# Mutating a nanobody against a Poales papain-domain protein

The target is a Peptidase C1A papain C-terminal domain-containing protein from Poales.

Target sequence: MVPRKNESMLMVAVAQQPVVVYIDSSSSTFQFYSGDGIYDGPCGVKLDHVVTIVGYGESRGKKYWIAKNSWGKSWGDNGYIYLAKDVRKKSGICGLAIHGYYPII

Starting nanobody, numbered sequentially: QVQLVQSGGGLVQAGGSLRLSCAASVRVSSLLVVGWYRQAPGKQRELVADIFRGTSPYYADSGKGRFTISRDNAKNTVYLQMNRLKPEDTAVYYCHAERPRSSIGGAWGQGTQVTVSS

The predicted pose of the binder on its target:
């Protein structure tokens, strides 16, 4: 388990391997995300969906997570979303820092 | 891994212009982020300009109106045109790129010195 509500520790884990996180995907803006920027909401923390964080980066002074969604390659950027990273709320954007894990093999 | 090789830079008098170049080992159009940072002695590295794929270029206030970022997909090269240079622009300039998937912090060029004399 990744330490809860701590995006810095989530980043350490993601540097080692992909991390599965729960998010709030209920917003229509999330559901129609077209891959043309960093998603910074709207969303809450009603965790209803799982995505896999596979990396992170920074652009225009804004940090982001790289996440693979499960809604096919026609959604987002060829199946990926770029989620705002290191946000004010400790729960992370869309609650992504609340519940993260990776398999131990 | 993306490799970035920089060229350009050098010594120029205040008011002058320089164009920095950054050649990528992959097609520039395939990159999620391309951009330029700079670091003056004793200061933290700071963003100058970047392009997030699918969006208009972003410029930090320090160079807005004087600097232009552009890409040449045929040459796999990213440029920073710097006009009306000031002594405060003296720094090592770094190009930066990030891939759209499975990227950890991206790739950096080797750095090029820009020195603006008064």
């Amino acid at each position: 388990m990744v330490p809860r509500k701590n995006e810095s520790m989530l980043m350490v884990a993601v540097a080692q391997q992909p991390v599965v996180v729960y998010i709030d995907s209920s917003s229509s803006t999330f559901q129609f995300y077209s891959g043309d920027g960093i998603y910074d909401g709207p969303c809450g923390v009603k965790l209803d969906h799982v995505v896999t964080i596979v990396g992170y980066g920074e652009s225009r002074g804004k940090k982001y997570w790289i996440a693979k969604n499960s809604w096919g390659k026609s959604w987002g950027d060829n199946g990926y979303i770029y989620l705002a990273k290191d946000v004010r709320k400790k729960s992370g954007i869309c609650g992504l820092a609340i519940h993260g894990y990776y398999p131990i093999i | 891994q993306v490799q970035l090789v920089q060229s350009g830079g050098g010594l120029v008098q205040a008011g002058g212009s320089l164009r920095l170049s950054c050649a990528a080992s992959v097609r520039v159009s395939s990159l999620l982020v391309v951009g330029w940072y700079r670091q003056a002695p004793g200061k933290q590295r700071e963003l100058v300009a970047d392009i997030f794929r699918g969006t208009s270029p972003y410029y930090a206030d320090s160079g807005k109106g004087r600097f232009t970022i552009s890409r040449d997909n045929a040459k796999n090269t990213v440029y920073l045109q710097m006009n009306r240079l000031k002594p405060e622009d003296t720094a090592v300039y770094y190009c930066h790129a990030e891939r759209p998937r499975s990227s950890i912090g991206g790739a950096w060029g080797q750095g090029t010195q820009v020195t603006v004399s008064s």

All structures and binding effects here are model predictions, not experimental measurements.

## R53Y

In the starting design, our baseline, R53 of the binder's CDR2 forms a salt bridge with target D77. Bottom line on R53Y: much poorer predicted binding. The mutant cannot be placed reliably on the target. Tyrosine has no positive charge to offer the aspartate, so the missing salt bridge is a likely cause.

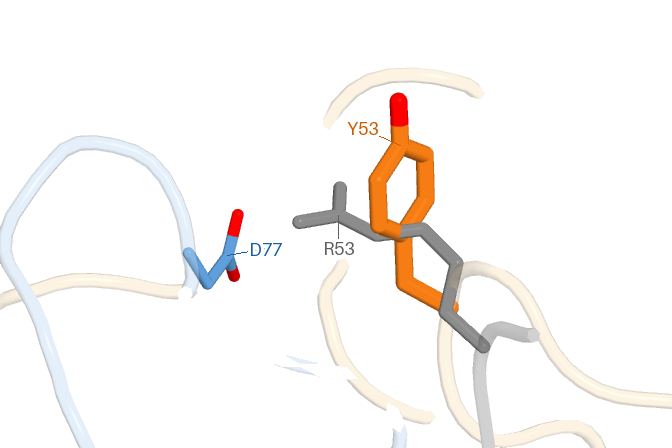
R53Y beside target D77, with the old side chain in gray, the new one in orange and target residues in blue. Throughout, dashed lines are the polar contacts of just the one model drawn; a bond that most other predictions lack is treated as absent in the text.

## Y58H

Binder Y58, in CDR2, rests against target R60. Y58H is worth a look because it hardly moves predicted binding. Histidine keeps the contact, and binder I104 picks up target A15. A smaller ring apparently serves just as well, but with no gain, Y58 stays.

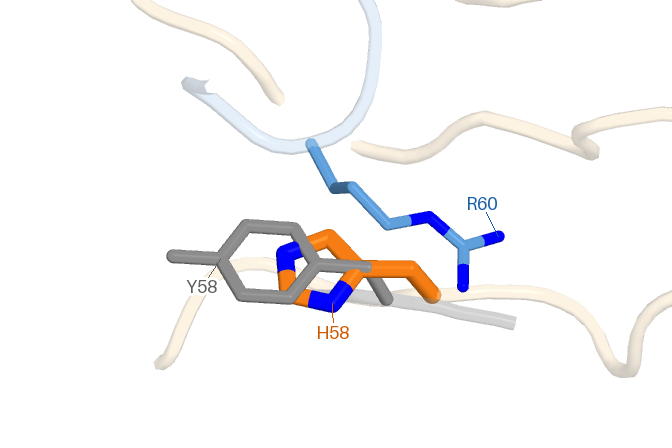
Y58H and target R60.

## S103L

Binder S103, in CDR3, makes a backbone-to-backbone hydrogen bond with target Y56. Due to S103L, the predicted interaction is severely undermined. No dependable binding geometry emerges. The known contact does not explain this, since leucine has the same backbone groups as serine.

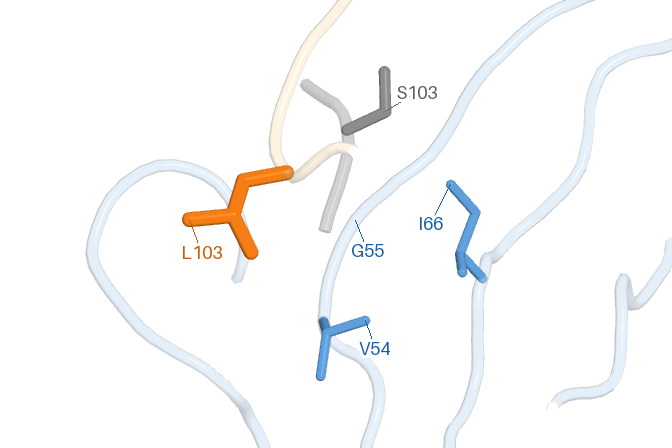
S103L with target V54, G55 and I66.

## E98I

In CDR3, binder E98 lies against target G57 and hydrogen-bonds to the backbone of E58 and to Y64. Judged against the baseline, E98I confers greatly diminished predicted binding. The modelled complex becomes uncertain. An isoleucine side chain cannot accept hydrogen bonds, so it probably leaves both polar partners unsatisfied.

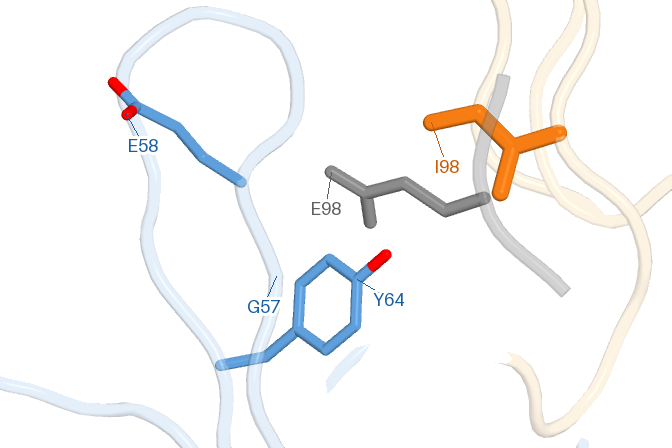
E98I with target G57, E58 and Y64.

## Y58F

This mutation removes only the hydroxyl from binder Y58, the ring that leans on target R60. Following Y58F, the target is expected to be bound about as well as by the baseline. F58 still meets R60, and binder I104 again reaches target A15. As with histidine, a flat ring seems sufficient. The mutation is not carried forward.

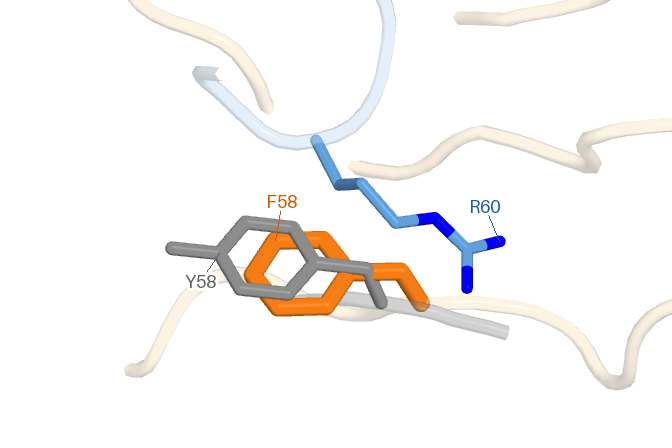
Y58F next to target R60.

## F52Y

Binder F52, in CDR2, nestles among target G37, I38, S59, Y64 and Y82. F52Y is strongly unfavorable for predicted binding. The mutant has no well-defined position on the target. The ring is closely surrounded, so an added hydroxyl may find neither room nor a partner to compensate for the water it gives up.

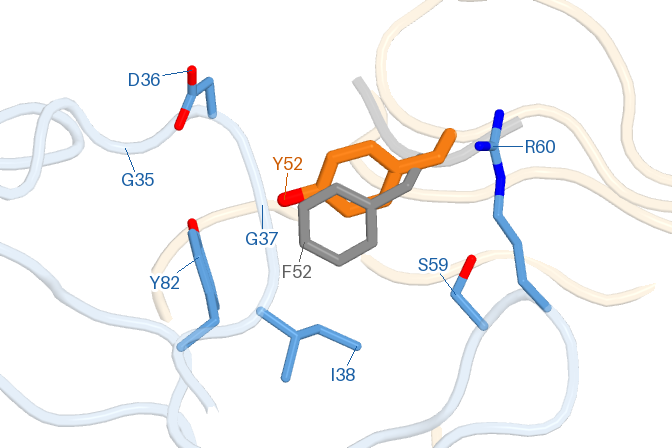
F52Y amid target G35, D36, G37, I38, S59, R60 and Y82.

## F52L

Now a smaller, aliphatic side chain replaces the ring of binder F52 in the same cluster of target residues. Bottom line on F52L: poorer predicted binding. L52 touches target S59 and R60 but misses G37, I38, Y64 and Y82. Binder D50 also loses its salt bridge to target R60, and binder P100 its backbone hydrogen bond to target Y82. Leucine probably underfills a site that phenylalanine fits closely, so F52 stays.

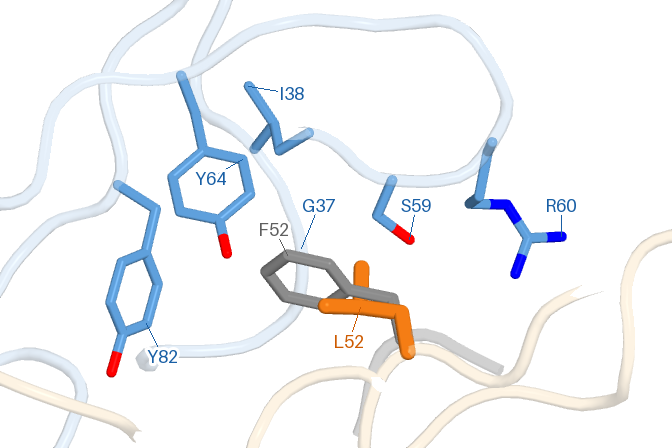
F52L with target G37, I38, S59, R60, Y64 and Y82.

## I104Y

Binder I104, in CDR3, sits against target Y56. I104Y is worth a look because it sharply impairs predicted binding. The model settles on no trustworthy arrangement. A long, rigid phenol may be the wrong shape here, and could disturb the backbone hydrogen bonds that binder residues 103 and 105 make to target Y56.

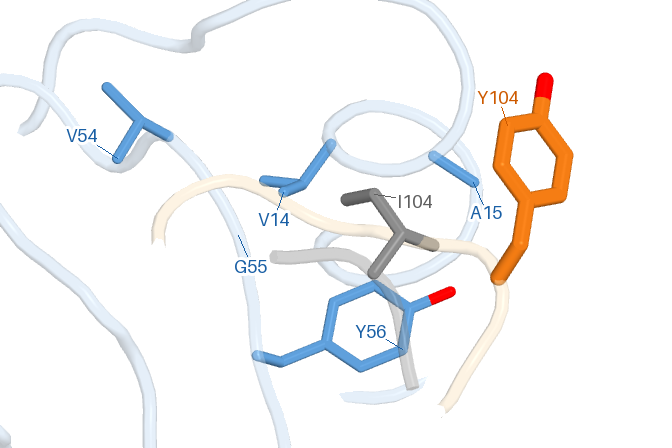
I104Y with target V14, A15, V54, G55 and Y56.

## R101K

Binder R101, in CDR3, lies along target N78 and Y80. With R101K, the predicted interaction is essentially undisturbed. Lysine keeps the Y80 contact and gives up N78. Its long, positively charged side chain is probably an adequate stand-in for arginine, but the baseline keeps R101.

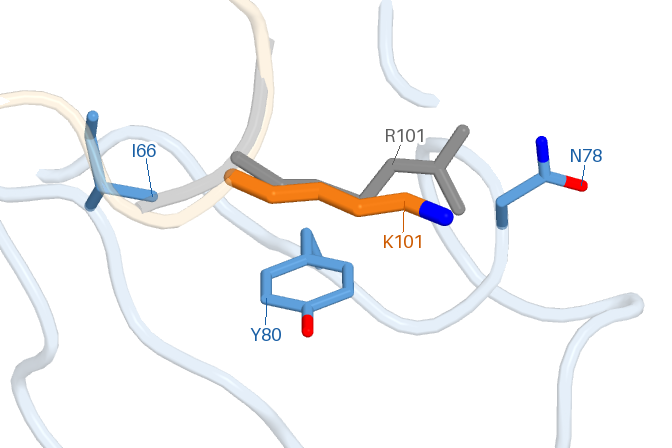
R101K with target I66, N78 and Y80.

## I104E

This design puts a negative charge in place of binder I104, the nonpolar neighbor of target Y56. Judged against the baseline, I104E confers far weaker predicted binding. Its placement on the target is unreliable. The surroundings are largely nonpolar and probably a poor home for a carboxylate. Together with I104Y, this suggests a preference for a compact hydrophobic side chain.

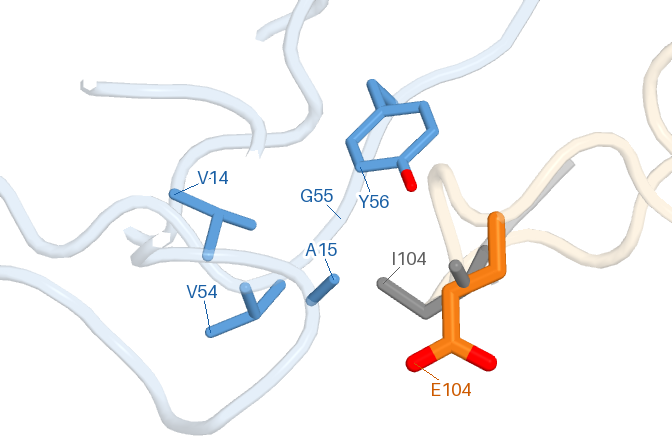
I104E, laid onto the baseline's pose, with target V14, A15, V54, G55 and Y56.

## S103G

Here binder S103, which holds target Y56 through its backbone, loses its side chain altogether. Following S103G, the target is predicted to be bound better than by the baseline, and this design becomes the new baseline.

G103 retains the hydrogen bond, and the contact changes appear nearby. Binder R101 now lies against target D77 and forms a salt bridge with it. A backbone hydrogen bond to target Y82 also passes from binder P100 to R101. Glycine permits backbone angles that other residues resist, which may let CDR3 settle more comfortably.

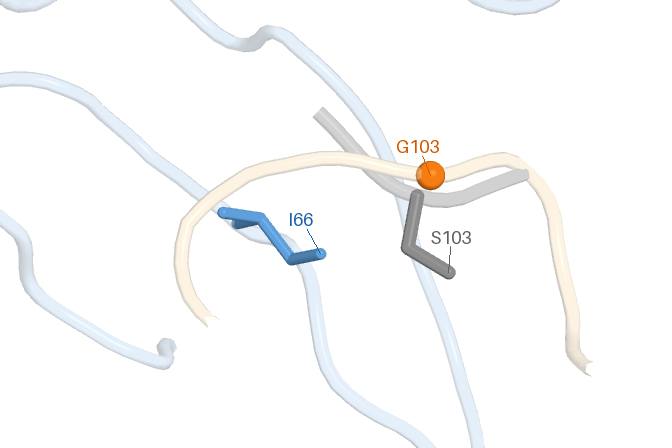
S103G near target I66.

## R101Y

In the S103G baseline, binder R101 contacts target D77, N78 and Y80, with the salt bridge to D77 and the backbone hydrogen bond to Y82. R101Y is favorable for predicted binding, so the baseline becomes S103G/R101Y.

Y101 keeps contact with D77, N78 and Y80 and trades the salt bridge for a hydrogen bond to D77. The Y82 bond disappears, as does the packing of binder D50 against target R60, although their polar links remain. A broad, rigid ring with a polar tip plausibly covers this patch with less loss of freedom than a flexible arginine.

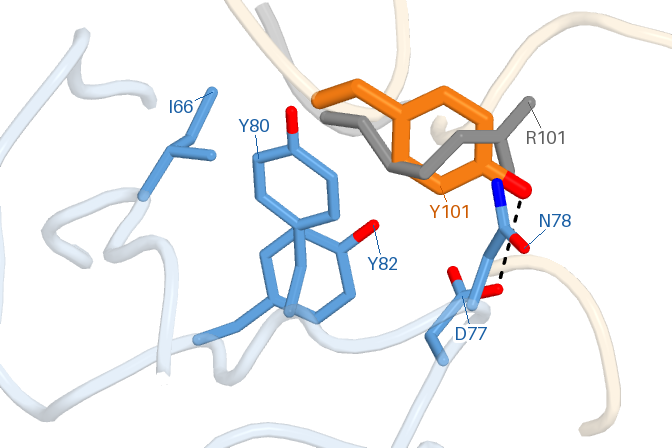
R101Y with target I66, D77, N78, Y80 and Y82.

## D50E

Binder D50, in CDR2, touches and hydrogen-bonds to target S59. It also hydrogen-bonds to the backbone of target R60 and forms a salt bridge with its side chain. Bottom line on D50E: far poorer predicted binding.

E50 preserves the hydrogen bonds but not the salt bridge. Binder V33 loses target S59 and Y64, and binder F52 also loses Y64. The extra methylene probably misplaces the charge and pushes neighboring residues off the surface. Matching the charge is apparently not enough, and D50 stays.

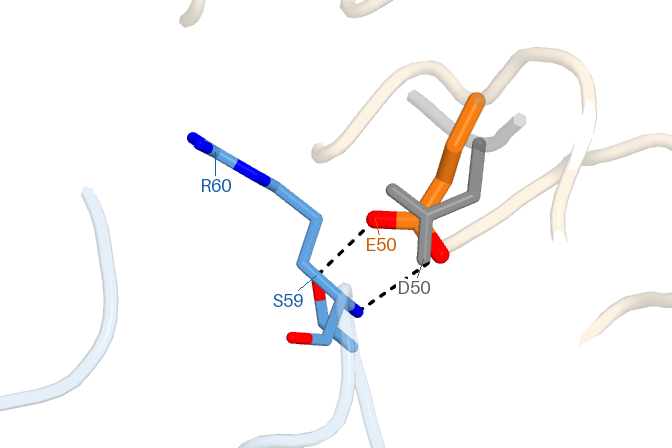
D50E with target S59 and R60.

## Y101N

Binder Y101 spans target D77, N78 and Y80 and hydrogen-bonds to D77. Y101N is worth a look because it greatly weakens predicted binding. Of those partners, asparagine keeps only Y80, while binder P100 regains its backbone bond to target Y82.

Lysine also touched only Y80 and was tolerated, though in the earlier baseline, so contacts alone do not explain the size of the drop. Arginine, lysine and tyrosine all reach farther than asparagine, which suggests that length matters. Y101 is retained.

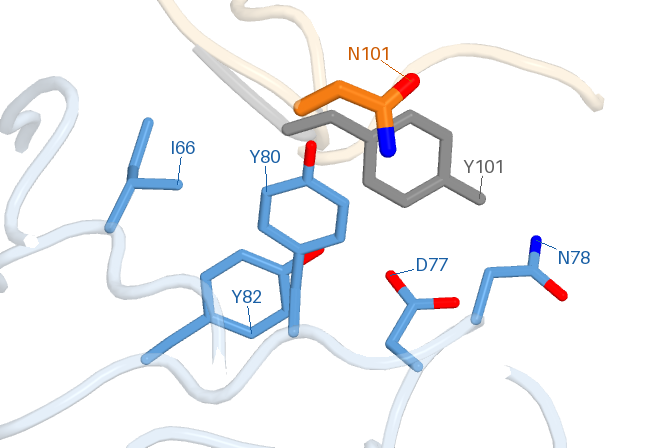
Y101N with target I66, D77, N78, Y80 and Y82.

## P100Y

Binder P100, in CDR3, only grazes target D77 and Y82. Due to P100Y, the predicted interaction is undermined. Tyrosine makes equally marginal contact. Binder R53 gains packing and a hydrogen bond at the backbone of target G35, but binder Y101 leaves target D77 and hydrogen-bonds to N78 instead. Proline may help by shaping the loop so that Y101 meets D77, and it is kept.

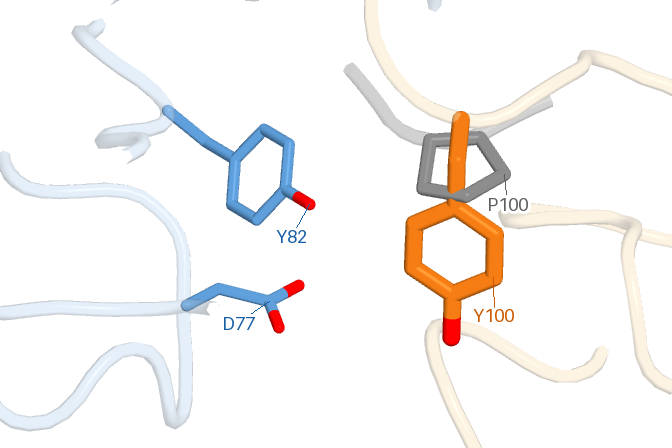
P100Y near target D77 and Y82.

## G103W

The largest side chain now replaces binder G103, whose backbone bonds to target Y56. Judged against the baseline, G103W confers no appreciable change in predicted binding. W103 keeps that bond, while binder G105 loses its own to Y56. Binder S102 gains contact with target V54, including a hydrogen bond to its backbone, and binder I104 meets target G55.

These gains and losses may cancel. Because tryptophan is tolerated, bulk alone is unlikely to explain the leucine result, although the two were tested in different baselines. G103 stays.

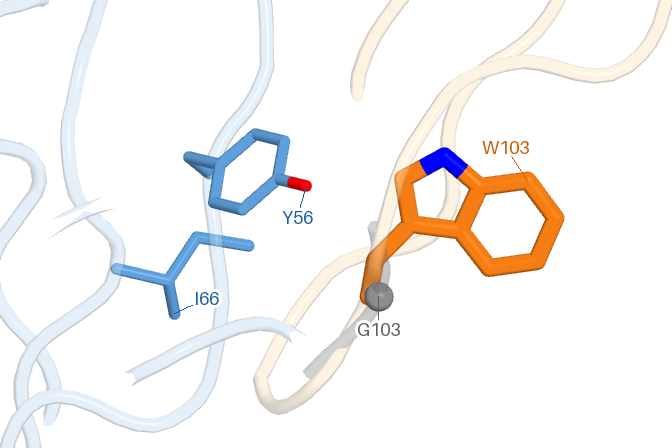
G103W with target Y56 and I66.

## D50H

An imidazole ring replaces the carboxylate of binder D50, which ties together target S59 and R60. Following D50H, the target is expected to be bound far worse than by the baseline. No convincing complex is modelled. Histidine is larger and lacks the negative charge, so it probably cannot reproduce this polar network.

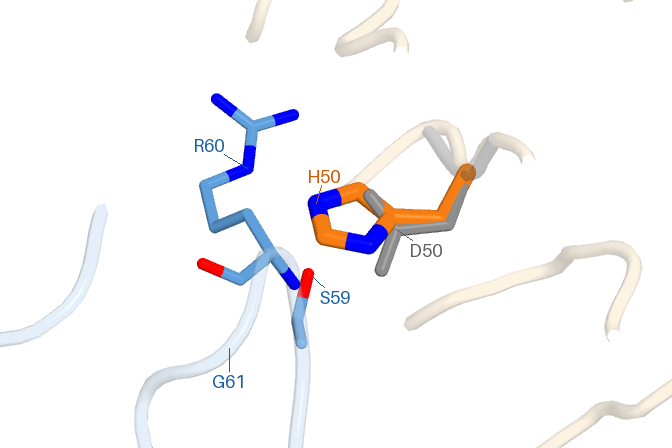
D50H, overlaid on the baseline's pose, with target S59, R60 and G61.

## D50W

This design exchanges binder D50, the partner of target S59 and R60, for a large aromatic residue. D50W is highly unfavorable for predicted binding. The model cannot say with confidence where the nanobody sits. Tryptophan removes the charge and likely crowds a site where even glutamate fits poorly, so D50 remains.

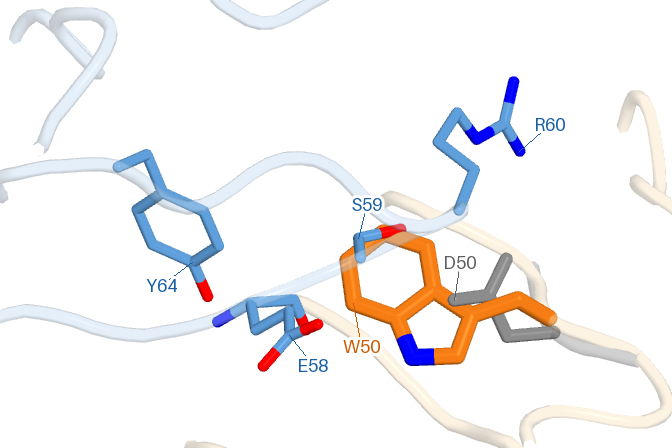
D50W, overlaid on the baseline's pose, with target E58, S59, R60 and Y64.

## S102I

Binder S102, in CDR3, has only glancing contact with target V54 and I66. Bottom line on S102I: poorer predicted binding, so serine stays. Isoleucine engages these hydrophobic neighbors no more closely, and the contacts do not explain the loss. One possibility is that its branched side chain restricts the loop.

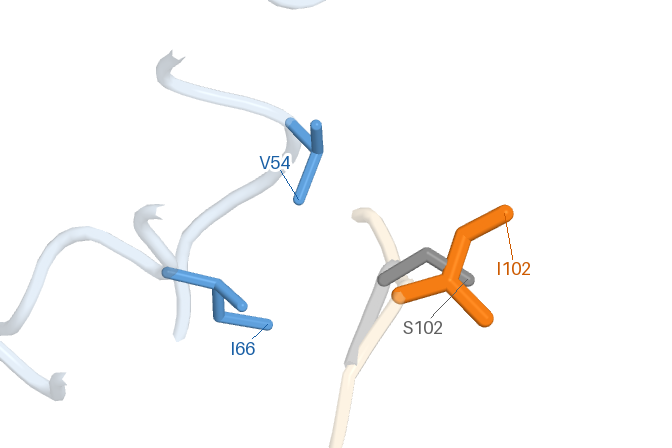
S102I near target V54 and I66.

## The final design

The best design overall is S103G/R101Y, with a confidently modelled interface and far better predicted binding than the starting nanobody.

Final sequence: QVQLVQSGGGLVQAGGSLRLSCAASVRVSSLLVVGWYRQAPGKQRELVADIFRGTSPYYADSGKGRFTISRDNAKNTVYLQMNRLKPEDTAVYYCHAERPYSGIGGAWGQGTQVTVSS

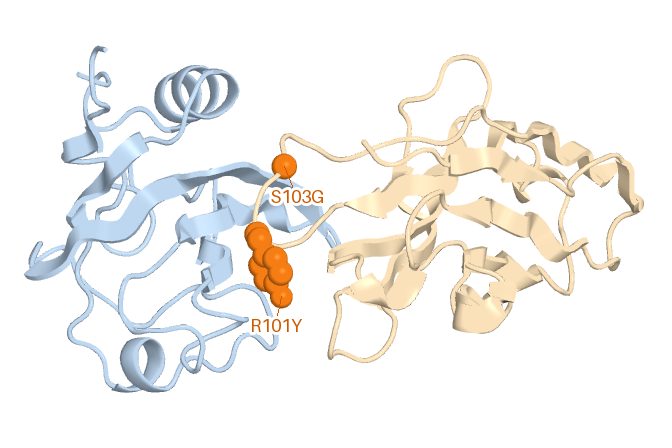
The whole final complex, with the target in pale blue, the binder in pale orange and the side chains that differ from the start as orange spheres.

## What this target wants from a binder

Around target S59 and R60, the predictions favor a short acidic side chain at binder position 50, where every larger replacement scores as a severe loss. They also favor phenylalanine at 52, against target G37, I38, Y64 and Y82, over both leucine and tyrosine. Binder position 58 is more forgiving, with tyrosine, phenylalanine and histidine about equal against target R60.

At target D77, the predictions favor arginine at binder position 53 and a far-reaching side chain at 101. Tyrosine, which also covers target N78 and Y80, is the best tested at 101, and the short asparagine is one to avoid. Binder E98 supplies polar contacts to target E58 and Y64 that an isoleucine side chain cannot.

Along target Y56, the modelled interface relies on backbone hydrogen bonds from binder residues 103 and 105. The predictions favor glycine at 103, tolerate tryptophan and disfavor leucine. Between those residues, they favor isoleucine at 104, which in the final design lies against target V14, A15 and Y56, and argue against tyrosine or glutamate. Finally, they favor keeping binder P100 and S102: both make little contact, yet the larger side chains tried there lower predicted binding.